A nanobody against a LysR family regulator, edit by edit

The target is a LysR family transcriptional regulator from Enterobacterales, a type of bacterial protein that binds DNA and controls genes. The surface covered by the binder is mostly helical and chemically mixed. Val15, Ala60, Ala63, Tyr66 and Leu70 offer nonpolar or aromatic contact, Glu16 and Glu74 are acidic, and Arg26 and Arg67 are basic. A nearby loop adds Arg54, Pro55 and Leu58.

Target sequence: MISGFKKIDAFVAVVESGSFEGASIRLNVTASAVSLRVRSLEIELGFKLITRKRPCELTAAGASIYRHALQLQEIKTNMQKALAPFLVTPDKGA

The binder is a nanobody, numbered sequentially along the chain shown.

Starting binder: DVQLQESGGGLVQAGGSLRLSCAASGSSIFELVSGWWRQAPGKEREFVARILNSSTESLADSVKGRFTISIDSAENTLALQMNRLKPEDTAVYYCFAVGDGSYWGQGTQVTVSS

Structure prediction before any mutation:
Amino acid sequence: MISGFKKIDAFVAVVESGSFEGASIRLNVTASAVSLRVRSLEIELGFKLITRKRPCELTAAGASIYRHALQLQEIKTNMQKALAPFLVTPDKGA
Amino acid sequence: DVQLQESGGGLVQAGGSLRLSCAASGSSIFELVSGWWRQAPGKEREFVARILNSSTESLADSVKGRFTISIDSAENTLALQMNRLKPEDTAVYYCFAVGDGSYWGQGTQVTVSS
């Protein structure tokens, strides 16, 4: 069972930046944190999802779940969007 | 088994536009995560853009506002509209698609002269 969206976000960021360093910049976390999140997801699912090449590439298992990972991100975004009329966002200078 | 063929590359002056196309066969491109990576000489491949279901897209920060990605489901093609091109956009552009596996085209050269 996938235990959080942060692991999905890390997986997608590595795939779409080609490196753990690029993903860390995109997510504004350390490269070590990205690596741990991806590894945790791989342990939870029981498969390696990304090669450690340059650029990082999808494994067969990684390819199989990439579409689903993107769909999970979209569901999260839609939930946040649905709640926007009910929220005040004082922290972001809105 | 998915096969991808790029077209539309070429030489263009800075500030110009090009439209890349990628024809897919063997599967519906609408059902795949598809997009573009690029590689300049001596550099690693760089993510450019991807799209899923004609509506779920992501573009690299370096091309946001200048490039648009789209799918034509009827023609089973992926397109990248590239506007306000810069010399830094010079690269071989590869179409990719991800379904049960990862599939790549052979690449098309885009050269932006100043």

In the starting model, binder Val33 (CDR1) sat against target Tyr66, Arg67 and Leu70. In CDR2, binder Arg50 paired with target Glu16, Leu52 lay on Arg67, and Ser58 hydrogen-bonded to Arg26. Binder Val98 (CDR3) rested on Leu58, Ala63 and Tyr66. Framework residues Trp37, Glu44, Arg45 and Phe47 covered the edge near target Glu16, Gly18, Arg54 and Pro55.

Both the structures and the binding outcomes below were computed; no experiment has tested them. Each trial was compared with the current lead, the best design up to that point.

Trial 1. The edit was Glu31Trp/Asp100Leu/Gly101Trp. Binder Glu31, in CDR1, lightly touched target Arg67; Asp100 and Gly101, in CDR3, grazed small residues around Ala63. Predicted affinity decreased sharply, and the lead was unchanged. The model found no reliable placement for the edited binder. Two tryptophans and a leucine may simply have been too bulky for these close approaches.

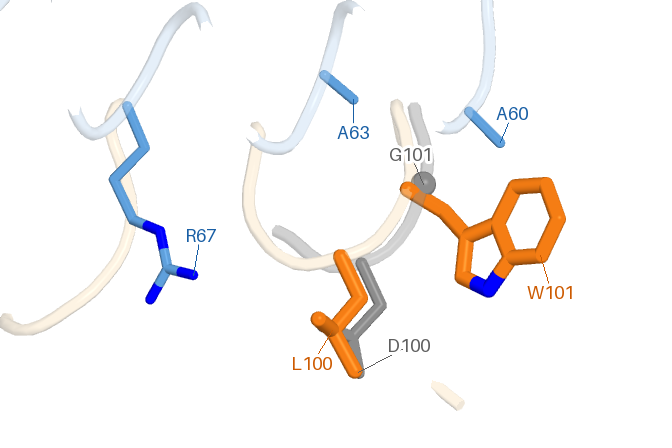
Asp100Leu and Gly101Trp near target Ala60, Ala63 and Arg67, with the old side chains gray, the new ones orange and the target's residues blue. Throughout, dashed lines are the polar contacts of just the one model drawn; a bond that most other predictions lack is treated as absent in the text.

Trial 2. Next came Arg50Ser/Gly99Val. Binder Arg50, in CDR2, lay on target Glu16 and Leu70 and formed a salt bridge with Glu16, while Gly99, in CDR3, skimmed Ala63 and Ser64. The predicted effect was strongly negative, so neither edit was kept. No dependable pose emerged. Serine is short and uncharged, so it cannot replace arginine's charge pairing, a likely part of the loss.

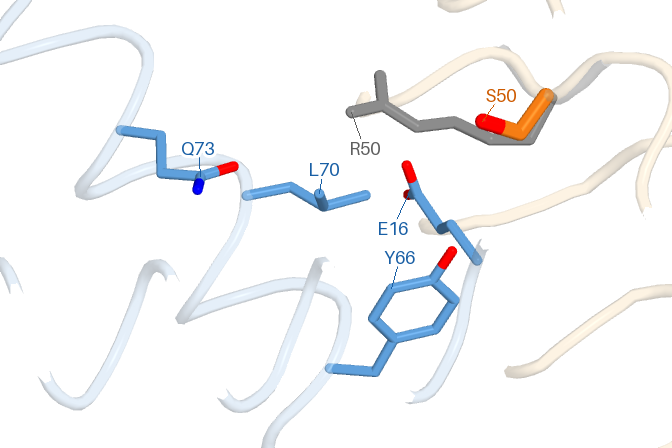
Arg50Ser, laid onto the earlier design's pose, with target Glu16, Tyr66, Leu70 and Gln73.

Trial 3. This trial paired Val33Ile with Thr56His. Binder Val33 filled a patch made by target Tyr66, Arg67 and Leu70; Thr56, in CDR2, lightly met Glu74. By the model, the edited binder was much less likely to bind, and the lead stood. Its position on the target could not be resolved. Isoleucine is only slightly larger than valine, but a snug patch may not have room for it; histidine's share is unknown.

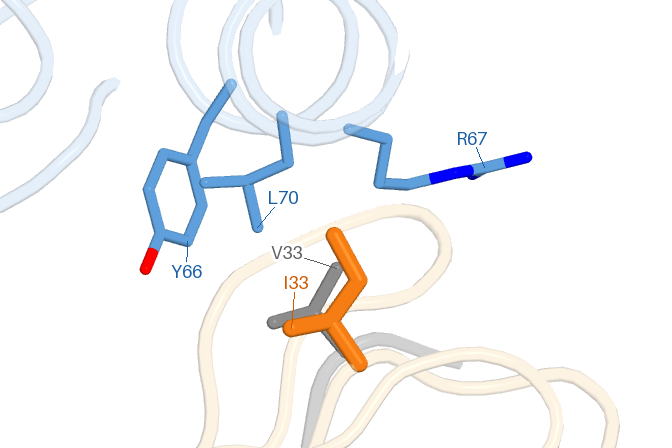
Val33Ile beside target Tyr66, Arg67 and Leu70.

Trial 4. Position 50 was edited again, in Arg50Tyr/Gly99Ser. The old contacts were those of trial 2: binder Arg50 paired with target Glu16 and lay on Leu70, and Gly99 grazed Ala63 and Ser64. Predicted binding was far weaker, and the lead carried on unaltered. Again the model gave no trustworthy arrangement. Tyrosine has size and an aromatic ring but no positive charge to answer Glu16, which may explain part of the drop.

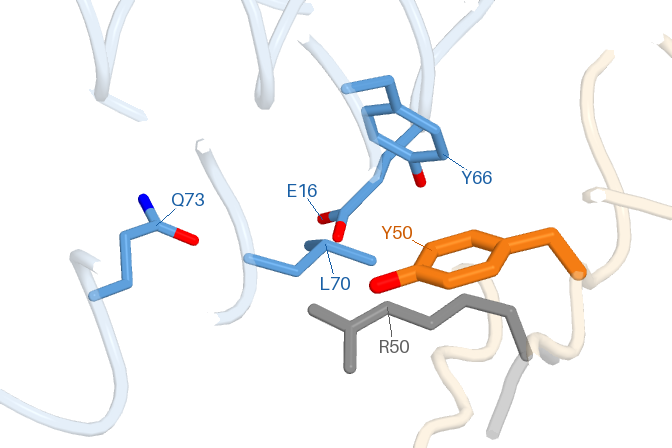
Arg50Tyr with target Glu16, Tyr66, Leu70 and Gln73.

Trial 5. The edit was Leu52Arg/Ser58Arg/Gly99Leu. Binder Leu52 rested on target Arg67, Ser58 hydrogen-bonded to Arg26, and Gly99 had only slight contact with Ala63 and Ser64. Predicted affinity decreased, and none of the three was adopted. New contacts did form: Arg52 bridged to Glu74, Arg58 bridged to Glu16 while crowding the like-charged Arg26, and Leu99 lay on Arg67, its backbone hydrogen-bonding there. Giving up leucine's nonpolar contact at position 52 may have cost more than the new charge pairs returned.

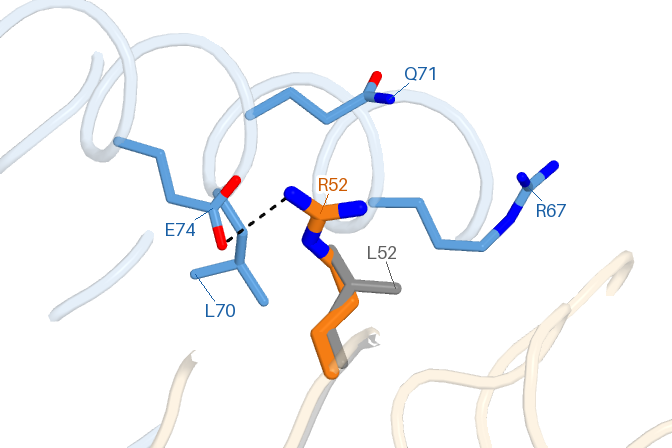
Leu52Arg near target Arg67, Leu70, Gln71 and Glu74.

Trial 6. Here the edit was Leu32Met/Gly101Ala. Binder Leu32, in CDR1, had no steady contact with the target, and Gly101 lightly touched Ala63. The predicted effect was positive, so Met32 and Ala101 became part of the current lead. Met32 still had no steady contact, Ala101 still only brushed Ala63, and binder Trp37 lost its contact with Gly18. These contacts do not explain the gain.

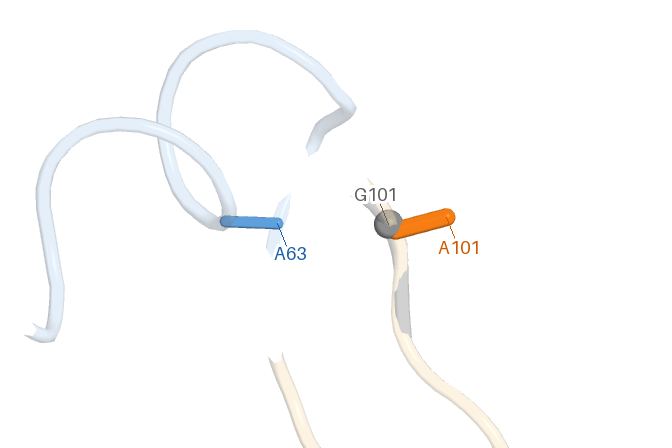
Gly101Ala beside target Ala63.

Trial 7. The new lead received Leu52Val/Asn53Gly/Ser102Gln. Binder Leu52 now covered both target Arg67 and Leu70; Asn53 grazed Gln71, and Ser102 grazed Leu58 and Ala63. Predicted binding was weaker, and the lead was retained. Val52 kept Arg67 but lost Leu70, and Arg50 no longer lay on Glu16, although Gln102 settled on Leu58 and Trp37 gained Glu16 and Ser17. Valine's smaller side chain probably gave position 52 less to hold with.

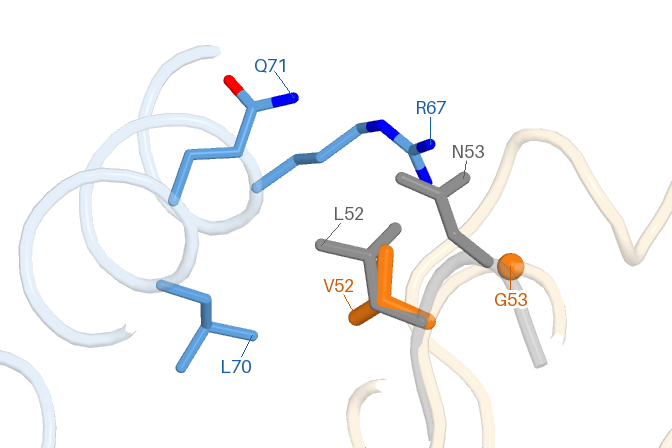
Leu52Val and Asn53Gly with target Arg67, Leu70 and Gln71.

Trial 8. Two edits were combined, Glu31Asp/Leu52Tyr. The backbone of binder Glu31 hydrogen-bonded to target Arg67, while Leu52 lay across Arg67 and Leu70. The variant was less likely to bind, by the model, and was set aside. Asp31 only skimmed Arg67, yet Tyr52 held both of leucine's partners and added Gln71, including a hydrogen bond. The lost bond at position 31 may have mattered, but the contacts do not settle it.

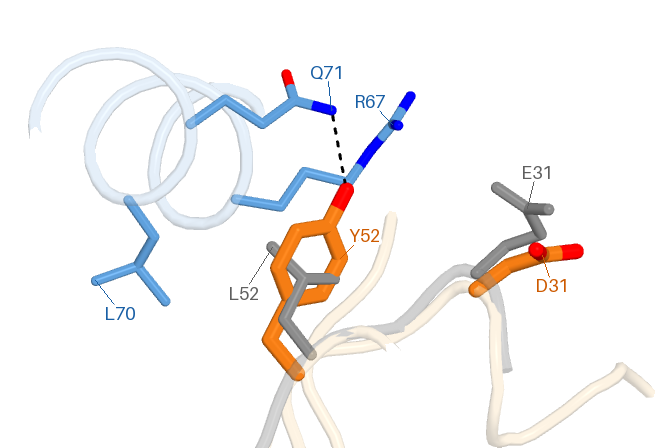
Leu52Tyr and Glu31Asp around target Arg67, Leu70 and Gln71.

Trial 9. The edit Arg50His/Ser58Val/Ser102Tyr touched CDR2 and CDR3. Binder Arg50 paired with target Glu16 and lay on Leu70; Ser58 lightly met Glu16, and Ser102 skimmed Leu58 and Ala63. A large decrease in predicted affinity followed, leaving the lead in place. The modeled complex had no convincing geometry. Histidine is a weaker, less certain positive charge than arginine, which could have undermined the pairing with Glu16.

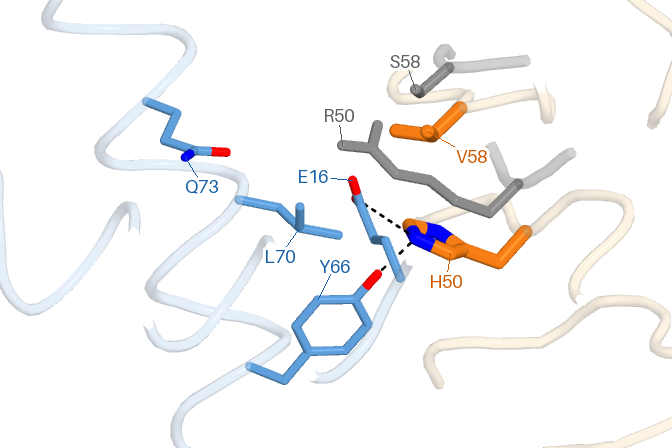
Arg50His and Ser58Val with target Glu16, Tyr66, Leu70 and Gln73.

Trial 10. Three neighbors in CDR3 changed together: Gly99Arg/Asp100Ser/Ser102Thr. Binder Gly99 grazed target Ala63 and Ser64, Asp100 brushed Ala60, Ala63 and Ser64, and Ser102 lightly touched Leu58 and Ala63. Predicted binding was stronger, and all three edits joined the lead. Arg99 gained a hydrogen bond between its backbone and that of Ser64; Ser100 kept its light contacts, and Thr102 kept only Leu58. The new bond does not involve arginine's side chain, and the trial cannot show which edit helped.

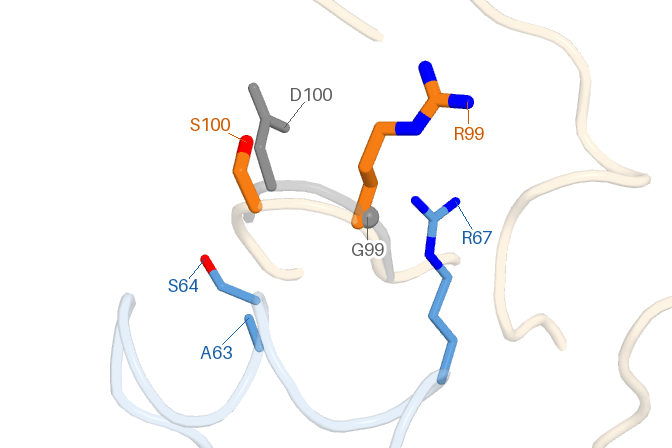
Asp100Ser and Gly99Arg near target Ala63, Ser64 and Arg67.

Trial 11. The updated lead was given Leu52Val/Ser58Trp/Ser100Leu. Binder Leu52 lay on target Arg67 and Leu70, Ser58 brushed Glu16 and Arg26, and Ser100 brushed Ala60, Ala63 and Ser64. The predicted effect was heavily negative, and the lead did not change. Val52 held both partners, Trp58 lay on Arg26, and Leu100 pressed on Ser64. Contacts were not lacking, so they do not account for the drop; added bulk at 58 and 100 is one possible cause.

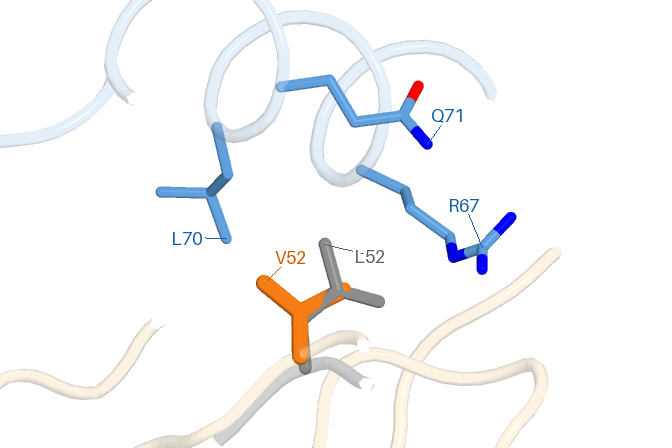
Leu52Val with target Arg67, Leu70 and Gln71.

Trial 12. The next edit was Leu52Lys/Arg99Gly/Ser100Asp, which restored the starting residues at 99 and 100. Binder Leu52 covered target Arg67 and Leu70, the backbone of Arg99 bonded to that of Ser64, and Ser100 lightly touched Ala60, Ala63 and Ser64. The model rated binding as much less likely, and the lead remained. No stable placement could be assigned. A positive lysine facing positive Arg67 is a plausible problem.

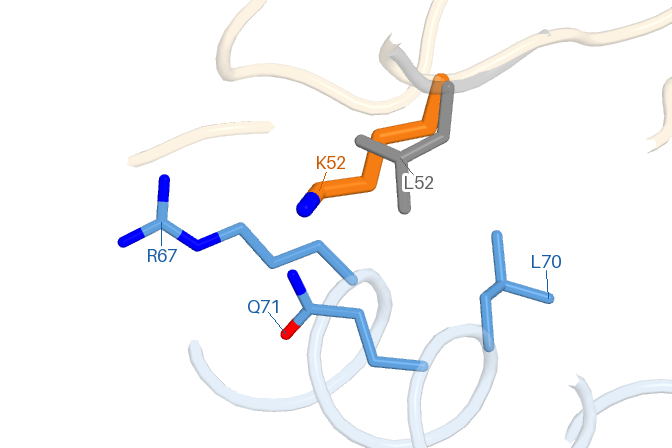
Leu52Lys, laid onto the earlier design's pose, with target Arg67, Leu70 and Gln71.

Trial 13. This time CDR3 received Val98Ile/Thr102Tyr. Binder Val98 nestled against target Leu58, Ala63 and Tyr66, and Thr102 lightly touched Leu58. Predicted binding was far weaker, so the lead kept its valine and threonine. Ile98 stayed on Ala63 and Tyr66 but left Leu58, which Tyr102 now covered, and the backbone bond from Arg99 to Ser64 vanished. The larger side chains may have disturbed a close fit.

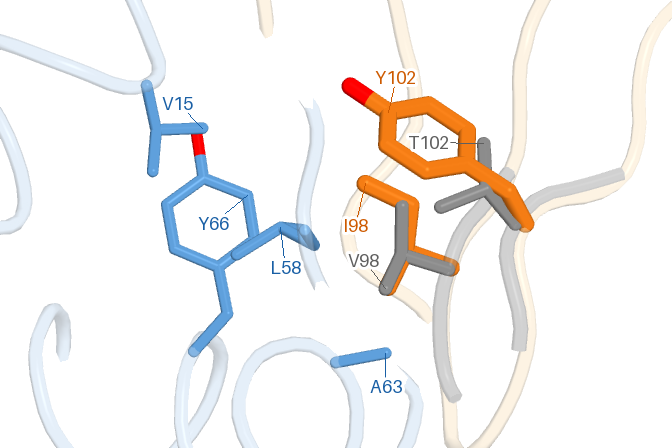
Val98Ile and Thr102Tyr near target Val15, Leu58, Ala63 and Tyr66.

Trial 14. The edit was Leu52Val/Arg99Tyr/Ser100Asn. Binder Leu52 lay on target Arg67 and Leu70, Arg99 held its backbone bond to Ser64, and Ser100 grazed Ala60, Ala63 and Ser64. Predicted affinity decreased, and the lead was untouched. Val52 kept Leu70 but not Arg67, Tyr99 moved onto Arg67 without the Ser64 bond, and Asn100 changed little. Valine's smaller size is again a reasonable partial explanation.

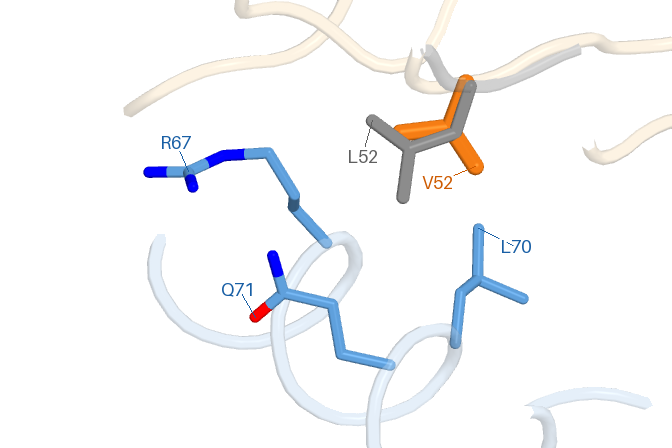
Leu52Val beside target Arg67, Leu70 and Gln71.

Trial 15. Thr56Arg/Ala101Leu came next. Binder Thr56 lightly touched target Glu74, and Ala101 lightly touched Ala63. Despite its chemistry, the pair had a negative predicted effect, and the lead held. Arg56 formed a salt bridge with Glu74, and its side chain hydrogen-bonded to the backbone of Leu70; Leu101 still only grazed Ala63. The visible contacts do not explain the loss.

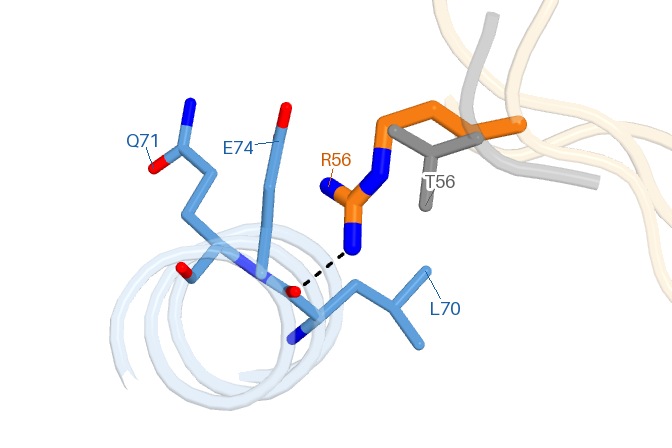
Thr56Arg with target Leu70, Gln71 and Glu74.

Trial 16. The edit was Thr56Asn/Ser58Lys/Arg99Leu. Binder Thr56 skimmed target Glu74, Ser58 brushed Glu16 and Arg26, and Arg99 bonded to Ser64 through its backbone. Predicted affinity increased, and all three edits entered the lead. Asn56 now lay on Glu74, Trp37 reached Glu16 and Ser17, and Leu52 added Gln71. Leu99 lost the backbone bond but skimmed Ala63, Ser64 and Arg67, while Lys58 sat near like-charged Arg26. The broader contact may have outweighed that repulsion, though the edits cannot be separated.

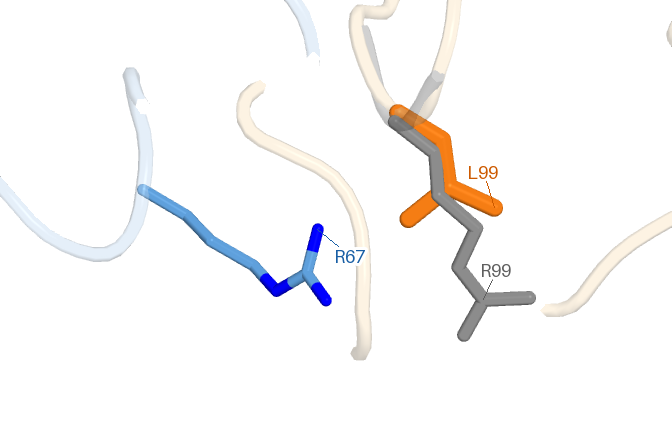
Arg99Leu beside target Arg67.

The overall best design is therefore the lead after trial 16, with Met32, Asn56, Lys58, Leu99, Ser100, Ala101 and Thr102 replacing the starting residues. Its predicted binding is far stronger than the starting binder's.

Final binder: DVQLQESGGGLVQAGGSLRLSCAASGSSIFEMVSGWWRQAPGKEREFVARILNSSNEKLADSVKGRFTISIDSAENTLALQMNRLKPEDTAVYYCFAVLSATYWGQGTQVTVSS

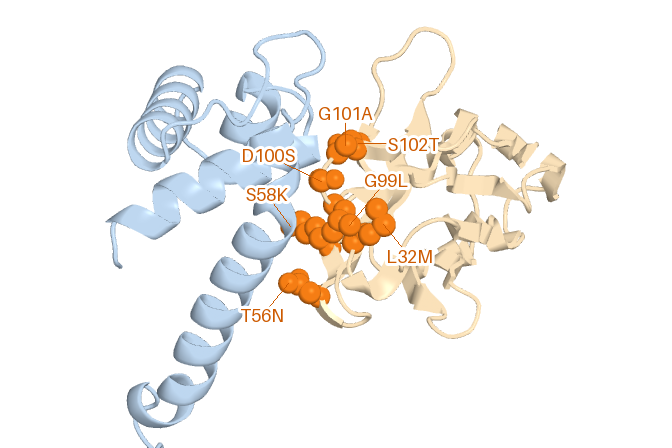
The whole final complex, with the target pale blue, the binder pale orange and the side chains that differ from the start shown as orange spheres.

What does this target want from a binder? The predictions favor a positive arginine at binder position 50, facing target Glu16: serine, tyrosine and histidine there all came with large losses, though never as lone edits. They favor leucine at 52, lying over Arg67 and Leu70; valine, tyrosine, lysine and arginine all appeared in weaker designs. Valine is favored at 33 and 98, against the patch around Tyr66, with isoleucine doubtful at both.

Near Glu74, position 56 did best with asparagine, while arginine's salt bridge brought no predicted gain. Lysine at 58 belongs to the best design, but its own value is unproven. Along CDR3, small residues are favored at 100 and 101, and threonine at 102, where glutamine and tyrosine fared worse. Position 99 depends on its surroundings, since leucine appeared in both a weaker and a stronger design. Framework residues Trp37, Glu44, Arg45 and Phe47 also line the modeled interface, but they were never varied, so their importance is untested. Above all, the predictions advise against adding bulk or charge merely to gain a contact.